# Side-chain substitutions in a nanobody against an SCP2 domain-containing protein

The target is a bacterial SCP2 domain-containing protein.

Target sequence: MAYTDVKETFEKMPSVFNAEKAQGIDAAVQYFIEGAGGGNWFIELKDGNCRVEEGTHDSPKVTITMNTGIWLALVNQEMSGMQAAMSGKLKAQGDTMLAQKIPLIFPL

Starting nanobody, numbered sequentially along the chain: QVQLQESGGGLVQAGGSLRLSCAASGSISSFSGVGWYRQAPGKQRELVAHSFLGSTTNYADSVKGRFTISRDNAKNTVYLQMNSLKPEDTAVYYCNALRGLAPGPGAEYWGQGTQVTVSS

Predicted structure:
């Protein structure tokens, strides 16, 4: 079932949150989804809990930027993160180890 | 479905070298992260080496400078070159691969492990 709405993907994350995979993490991941239908979203992990909100976090450990189409392609497994990053369509700055844990913590 | 199979383990004298291989049944170019973990008897599984997007690597302090992770996308294989081996490197080594950088269906794959034994 393919996602077509960026907001929907972020709003669904708490419902699939895997607290075991988030153990020991106290950090925030900032997403900047550019273009039509995009937005700024952050994921805050603290004490085995998550908070997923629209907006800009004050001190994210990693920032990930891409356009709406790339985000939906990644979430729908239509494009690989390697392909997106190598072609310059996805940029990750900061704690890349944290970035790789996001699919484990939020198995949409 | 993707399956990972490790090989190259075995018995080696301290100071020696081994190269572990992890063969994937599908294209490894689709994985955002690949890595090696190890577990010694009575210990928790620990990260040994991880490669993010083919260019960023992270190593456990205990292996830094001695071990090197690499991949060959044409052969769908991830490698761990282990040099200057010590008895404390004795463990079962597991290959790990992750797909995606965004939330999505969980795509984590583990191999079955290969035993490395380093004798003094």

Every structure here, and the direction of every change in binding, is a computational prediction that no measurement has confirmed.

## G106F

We begin in the binder's CDR3 with G106F, and the predicted effect is negative. The glycine only grazes target P103, and with phenylalanine the nanobody has no reliable modelled position on the target. The ring may lack room, or the loop may need glycine's flexibility. The starting design remains the current lead.

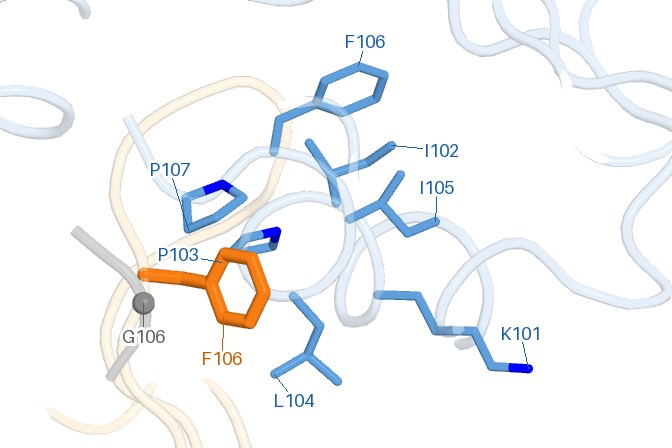
G106F overlaid on the earlier pose near target P103, L104 and F106, with the old side chain gray, the new one orange and target residues blue. These views use one predicted model apiece and draw its polar contacts as dashes; a bond that most other predictions lack is treated as absent in the text.

## G104I

G104I, two residues earlier in the loop, is expected to reduce affinity. Binder G104 makes a main-chain hydrogen bond with the backbone of target F106, whereas the mutant cannot be placed with confidence. A β-branched side chain restricts backbone angles and could disfavor the shape that bond requires. We keep the glycine.

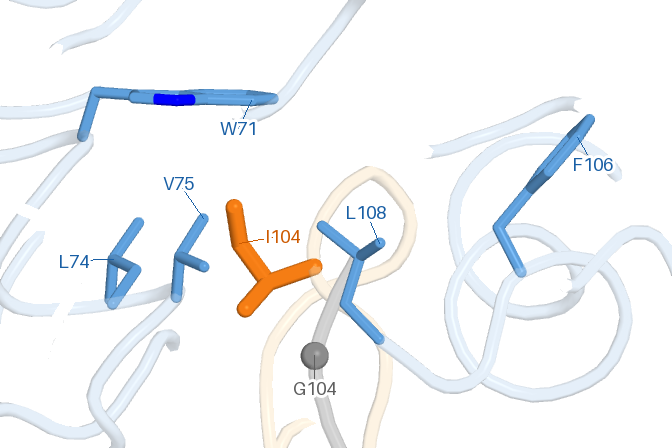
G104I laid onto the earlier pose, with target W71, L74, V75 and F106.

## P105M

For P105M, also in CDR3, the predicted effect is neutral. Proline rests against target Q77, and methionine does the same. That contact apparently does not depend on the proline ring, but the longer side chain finds no new partner, so the current lead stands.

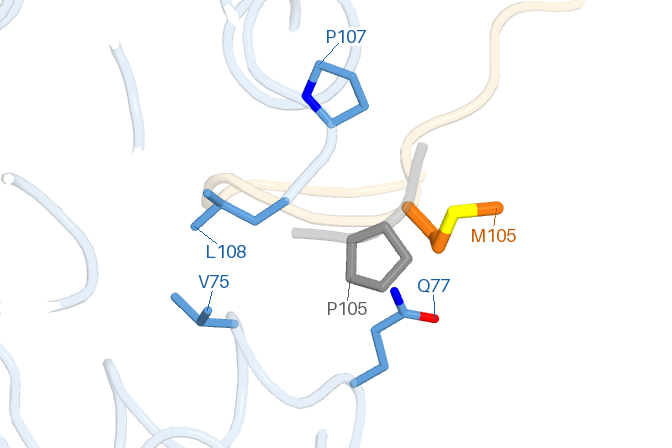
P105M beside target V75, Q77 and P107.

## G106V

Back at binder position 106, G106V is expected to reduce affinity. Glycine's light touch on target P103 gives way to an uncertain binding mode. Valine is much smaller than phenylalanine, which suggests that even moderate bulk, or simply the loss of glycine, is the problem. We set it aside.

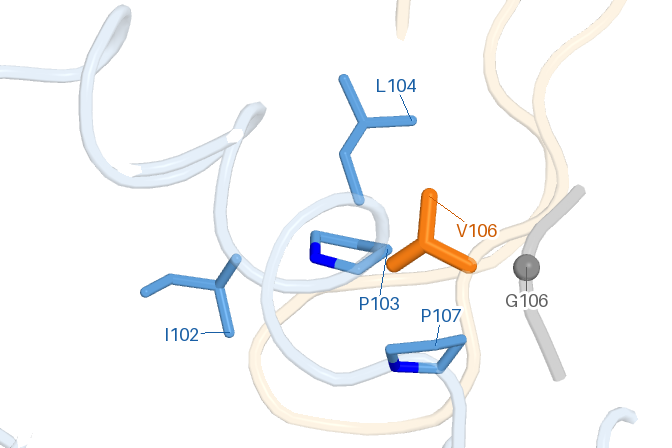
G106V superimposed on the earlier pose near target I102, P103 and L104.

## L53Q

In CDR2, the substitution L53Q has a negative predicted effect. Leucine lies against M82 and A85 on a target helix, while the glutamine mutant yields no dependable complex. A polar amide is plausibly a poor match for those nonpolar side chains, and leucine stays.

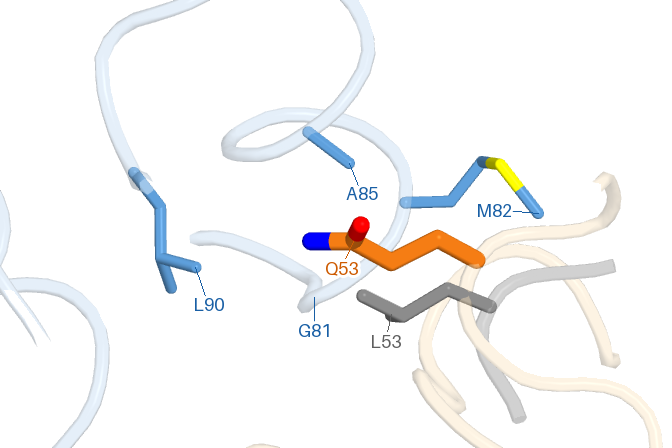
L53Q with target M82, A85 and L90.

## L101W

L101W enlarges a CDR3 side chain and is expected to reduce affinity. Leucine nestles against target G81 and L90; with tryptophan, the binder's placement becomes uncertain. Both residues are hydrophobic, so size or shape is the likelier difficulty. The current lead is unchanged.

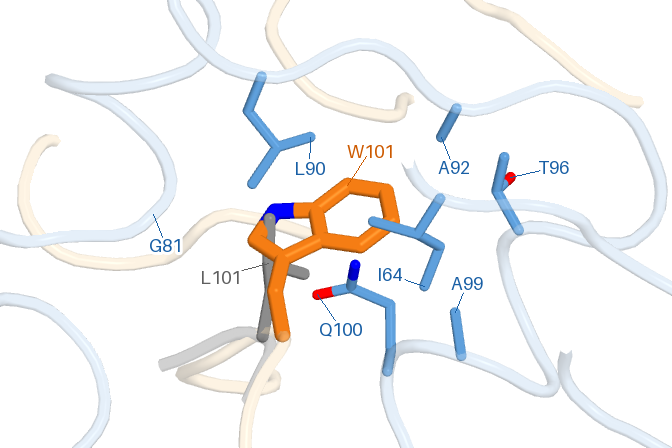
L101W among target G81, L90, A99 and Q100.

## A102I, P105W and E108F

This mutant combines A102I, P105W and E108F in CDR3, and the predicted effect is negative. In the current lead, A102 meets target W71 and L74, P105 meets target Q77, and E108 meets target L104. With all three enlarged, no trustworthy arrangement emerges. Crowding is a reasonable guess, but we cannot blame any one substitution, and none is kept.

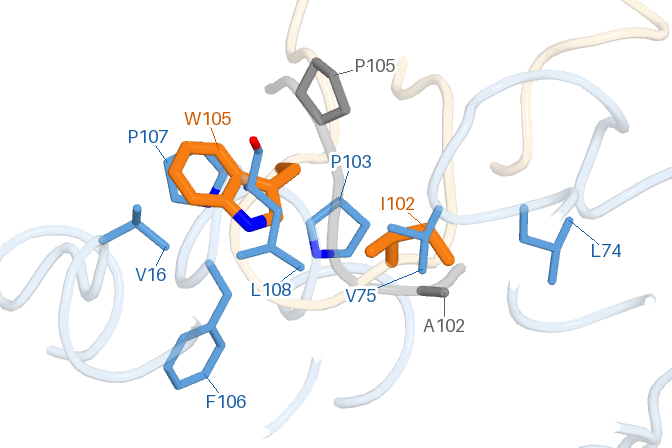
A102I and P105W overlaid on the earlier pose near target L74, V75 and F106.

## G106W

G106W puts tryptophan into CDR3, and we expect it to reduce affinity. Where glycine brushes target P103, the mutant gives no reliable contacts to inspect. Phenylalanine, valine and tryptophan now agree, suggesting that this position needs glycine's small size or backbone freedom. G106 stays.

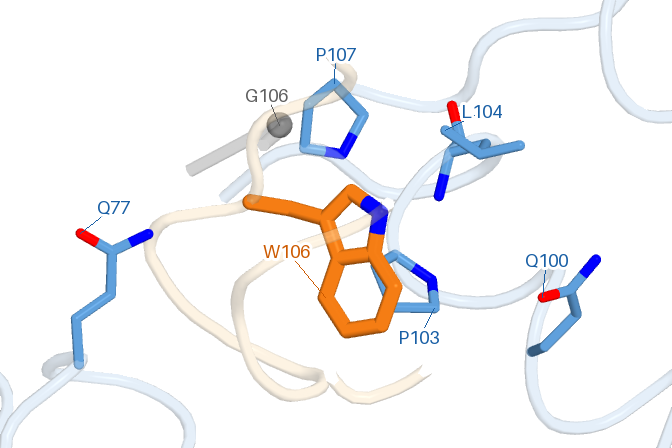
G106W laid onto the earlier pose, with target Q100, P103 and L104.

## S30T

Over in CDR1, S30T is expected to leave affinity about the same. Serine has no consistent target partner, and threonine only just reaches target M82. The extra methyl group seems too peripheral to matter, and we do not carry it forward.

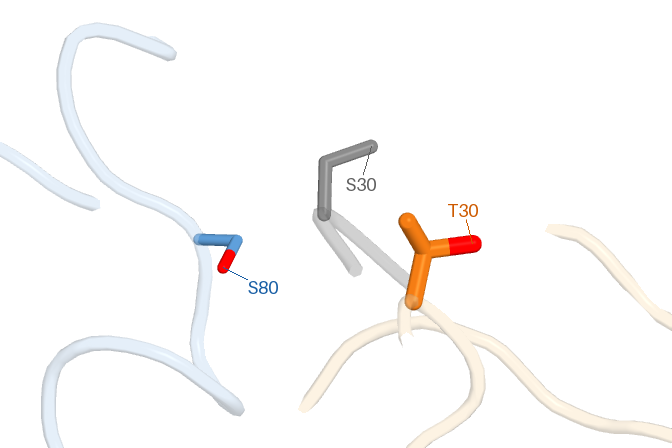
S30T near target S80.

## G33I

For G33I, also in CDR1, the predicted effect is negative. Glycine makes a glancing contact with target Q100, and the isoleucine mutant has no well-defined position on the target. A branched side chain may obstruct the close approach to that glutamine. The current lead keeps its glycine.

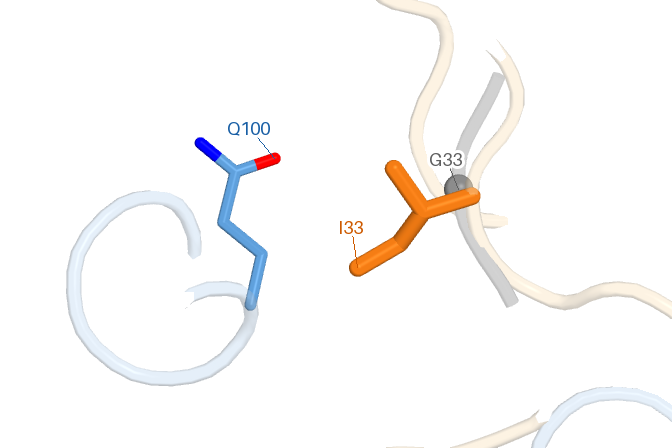
G33I next to target Q100.

## S29V, R99L and A102G

Next come S29V in CDR1 with R99L and A102G in CDR3, together expected to enhance affinity greatly. The substituted residues themselves touch little. Binder position 29 loses a faint contact with target M82. L99 grazes target Q100, where arginine had no steady partner. Position 102 gives up alanine's packing against target W71 and L74, and as glycine lightly touches target Y31, A99 and P103.

The broader change is that the nanobody shifts on the target. Binder F52 gains packing against target M82, and the backbones of binder L98 and G100 now form hydrogen bonds to target Q100. Meanwhile, binder P103 loses target M13, I102 and L108. The new seating may explain the gain, since a glutamine amide can both donate and accept hydrogen bonds with a nearby loop. We cannot tell which substitution causes it. All three pass into the current lead.

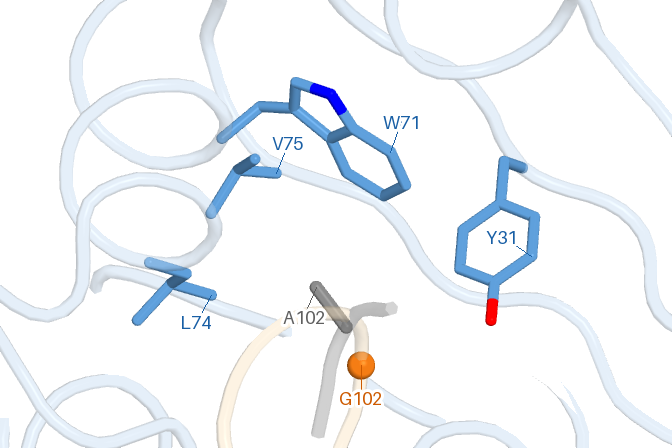
A102G with target Y31, W71, L74 and V75.

## H50W

On that background, H50W in CDR2 has a positive predicted effect. Histidine packs against target M97 and hydrogen-bonds to target Q100, and tryptophan preserves both interactions. Its indole retains an NH donor while offering a broader face, which may suit the methionine better.

Elsewhere, binder F52 picks up target A92 and binder L101 picks up target M82, while framework residue L47 of the binder loses target M97. The benefit may therefore be spread across the interface. This mutant becomes the current lead.

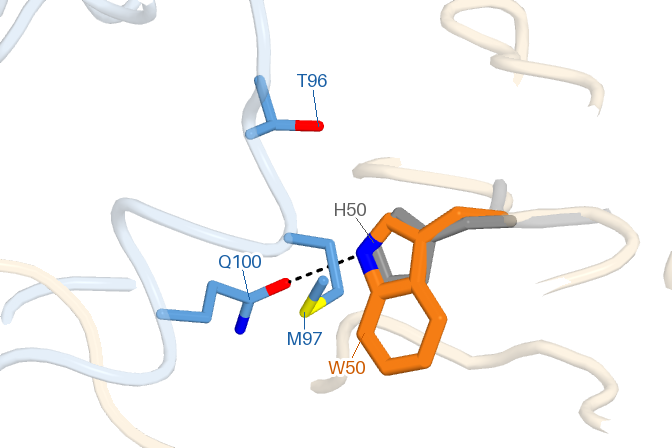
H50W beside target T96, M97 and Q100.

## S32T, L98I and L99Q

S32T in CDR1, joined by L98I and L99Q in CDR3, is expected to reduce affinity. Serine 32 of the binder only skims target M82, whereas threonine packs against target M82 and Q100 and hydrogen-bonds to the latter. Binder I98, however, keeps only the packing against target Q100, losing leucine's backbone hydrogen bond to it and its contact with target M97. Binder Q99 loses leucine's light contacts with target M82 and Q100.

Binder L47 regains target M97, but binder F31 loses target M86, and binder F52 loses target M82 and A92. The losses apparently outweigh the new contacts, though we cannot separate the three substitutions. None is retained.

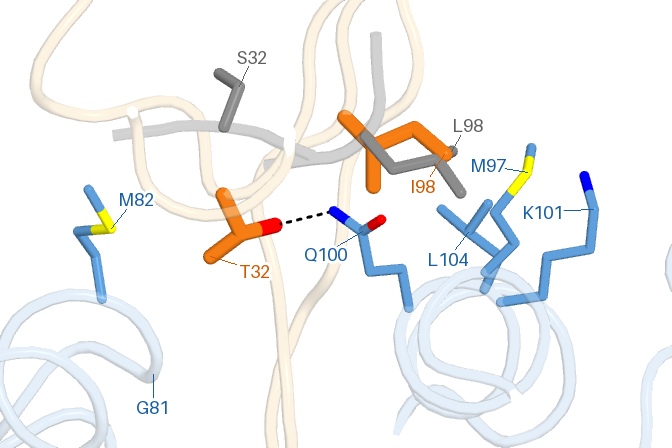
L98I and S32T with target M82, M97 and Q100.

## L99Y, P103K and P105E

With L99Y, P103K and P105E, all in CDR3, the predicted effect is strongly negative. In the current lead, L99 brushes target M82 and Q100, binder P103 sits against target W71, L74 and V75, and P105 rests on target Q77. The mutant cannot be reliably positioned. A charged lysine at that hydrophobic patch could be costly, as could loosening the loop by removing two prolines, and the tyrosine may contribute too. The current lead stands.

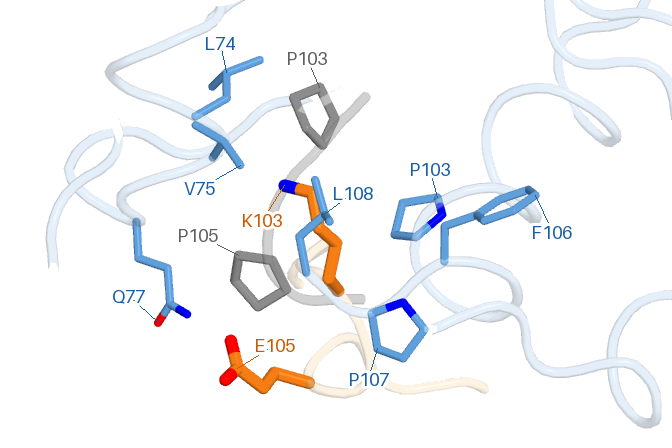
P103K and P105E superimposed on the earlier pose near target L74, V75 and Q77.

## P103V

The single CDR3 substitution P103V is expected to enhance affinity. Valine covers the same target residues as proline, W71, L74 and V75, so the hydrophobic match holds. Next door, the backbone of binder G102 gains hydrogen bonds to target Y31 and to the backbone of target A99. Removing the proline ring may let the loop settle into that geometry.

Binder L47 also recovers target M97. In exchange, binder W50 loses its hydrogen bond to target Q100, and binder F52 and L53 lose target A92 and A85, respectively. We carry V103 into the current lead.

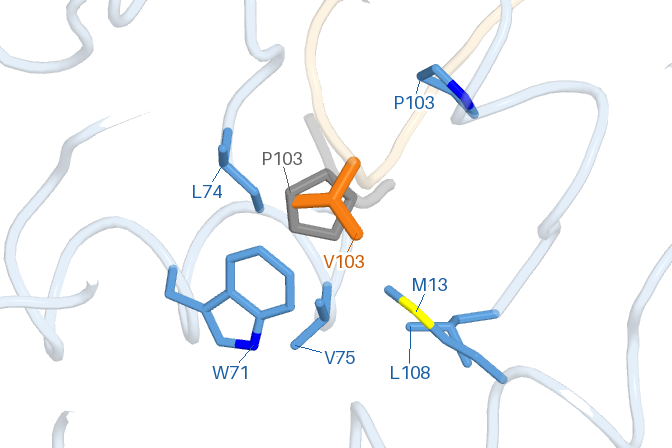
P103V with target W71, L74 and V75.

## L98I, G102E and G104A

Combining L98I, G102E and G104A in CDR3 is expected to reduce affinity sharply. Binder L98 packs against target Q100 and bonds to it through the backbone, G102 bonds to target Y31 and A99, and G104 skims target L74, V75, Q77 and P103. No credible complex is modelled for the mutant. Glutamate may not fit where glycine brings the backbone so close, but L98I and a change at binder G104 have each appeared in other unfavorable mutants, so the cause stays open. We keep none of them.

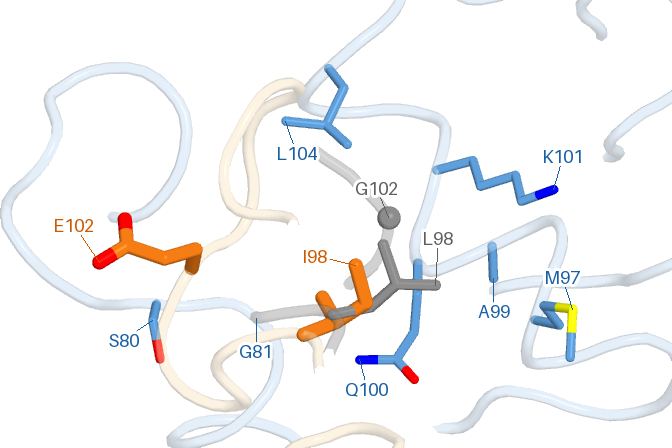
G102E and L98I overlaid on the earlier pose near target M97, A99 and Q100.

## L98N

For L98N in CDR3, the predicted effect is negative. Asparagine still lies against target Q100, but the backbone hydrogen bond that leucine made to it is gone. Binder W50 gains packing and a hydrogen bond with that same glutamine, evidently without compensating. Isoleucine also loses this backbone bond when combined with S32T and L99Q, so leucine's shape may help position the main chain. L98 stays.

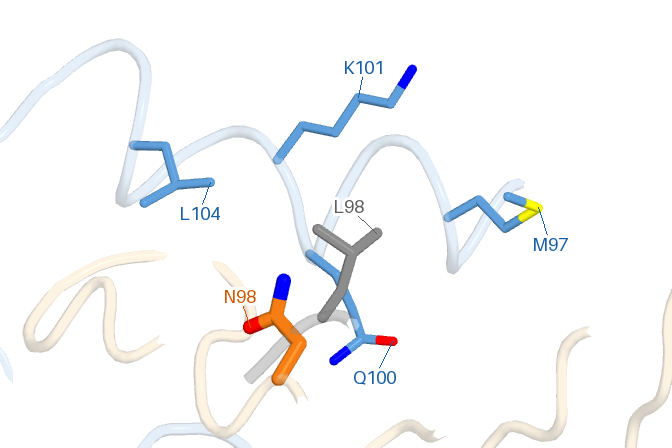
L98N with target M97, Q100, K101 and L104.

## S29V, H50W, R99L, A102G and P103V together

The best design overall carries S29V, H50W, R99L, A102G and P103V. Its interface is modelled with confidence, and relative to the start the predicted effect is strongly positive.

Final sequence: QVQLQESGGGLVQAGGSLRLSCAASGSIVSFSGVGWYRQAPGKQRELVAWSFLGSTTNYADSVKGRFTISRDNAKNTVYLQMNSLKPEDTAVYYCNALLGLGVGPGAEYWGQGTQVTVSS

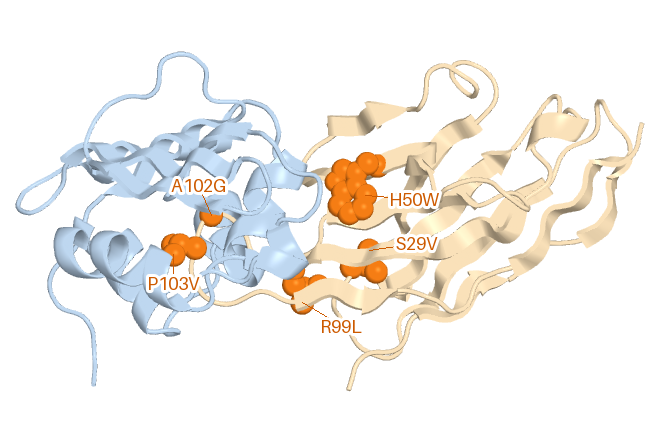
The whole final complex, with the target pale blue, the binder pale orange and the side chains that differ from the start as orange spheres.

So what does this target want from a binder? The predictions favor hydrophobic side chains against its helices. In and beside CDR2, that means tryptophan at 50 and leucine at 47 against target M97, phenylalanine at 52 against target M82, T96 and Q100, and leucine at 53 against target M82 and M86. In CDR3, it means leucine at 101 among target G81, M82, L90, A99 and Q100, and a compact nonpolar residue at 103, valine in preference to proline, against target W71, L74 and V75. Binder P105 adds contact with target Q77, M79 and S80, and binder E108 with target L104.

The predictions also favor a binder backbone that can come close enough to hydrogen-bond: G33, L98 and G100 to target Q100, and G102 to target Y31 and A99. They argue for keeping leucine at 98, and against bulky replacements for the binder's glycines at 33, 104 and 106, a polar amide at 53 or tryptophan at 101. Charges at binder positions 102, 103 and 105 also look unfavorable, although that evidence comes only from combined substitutions.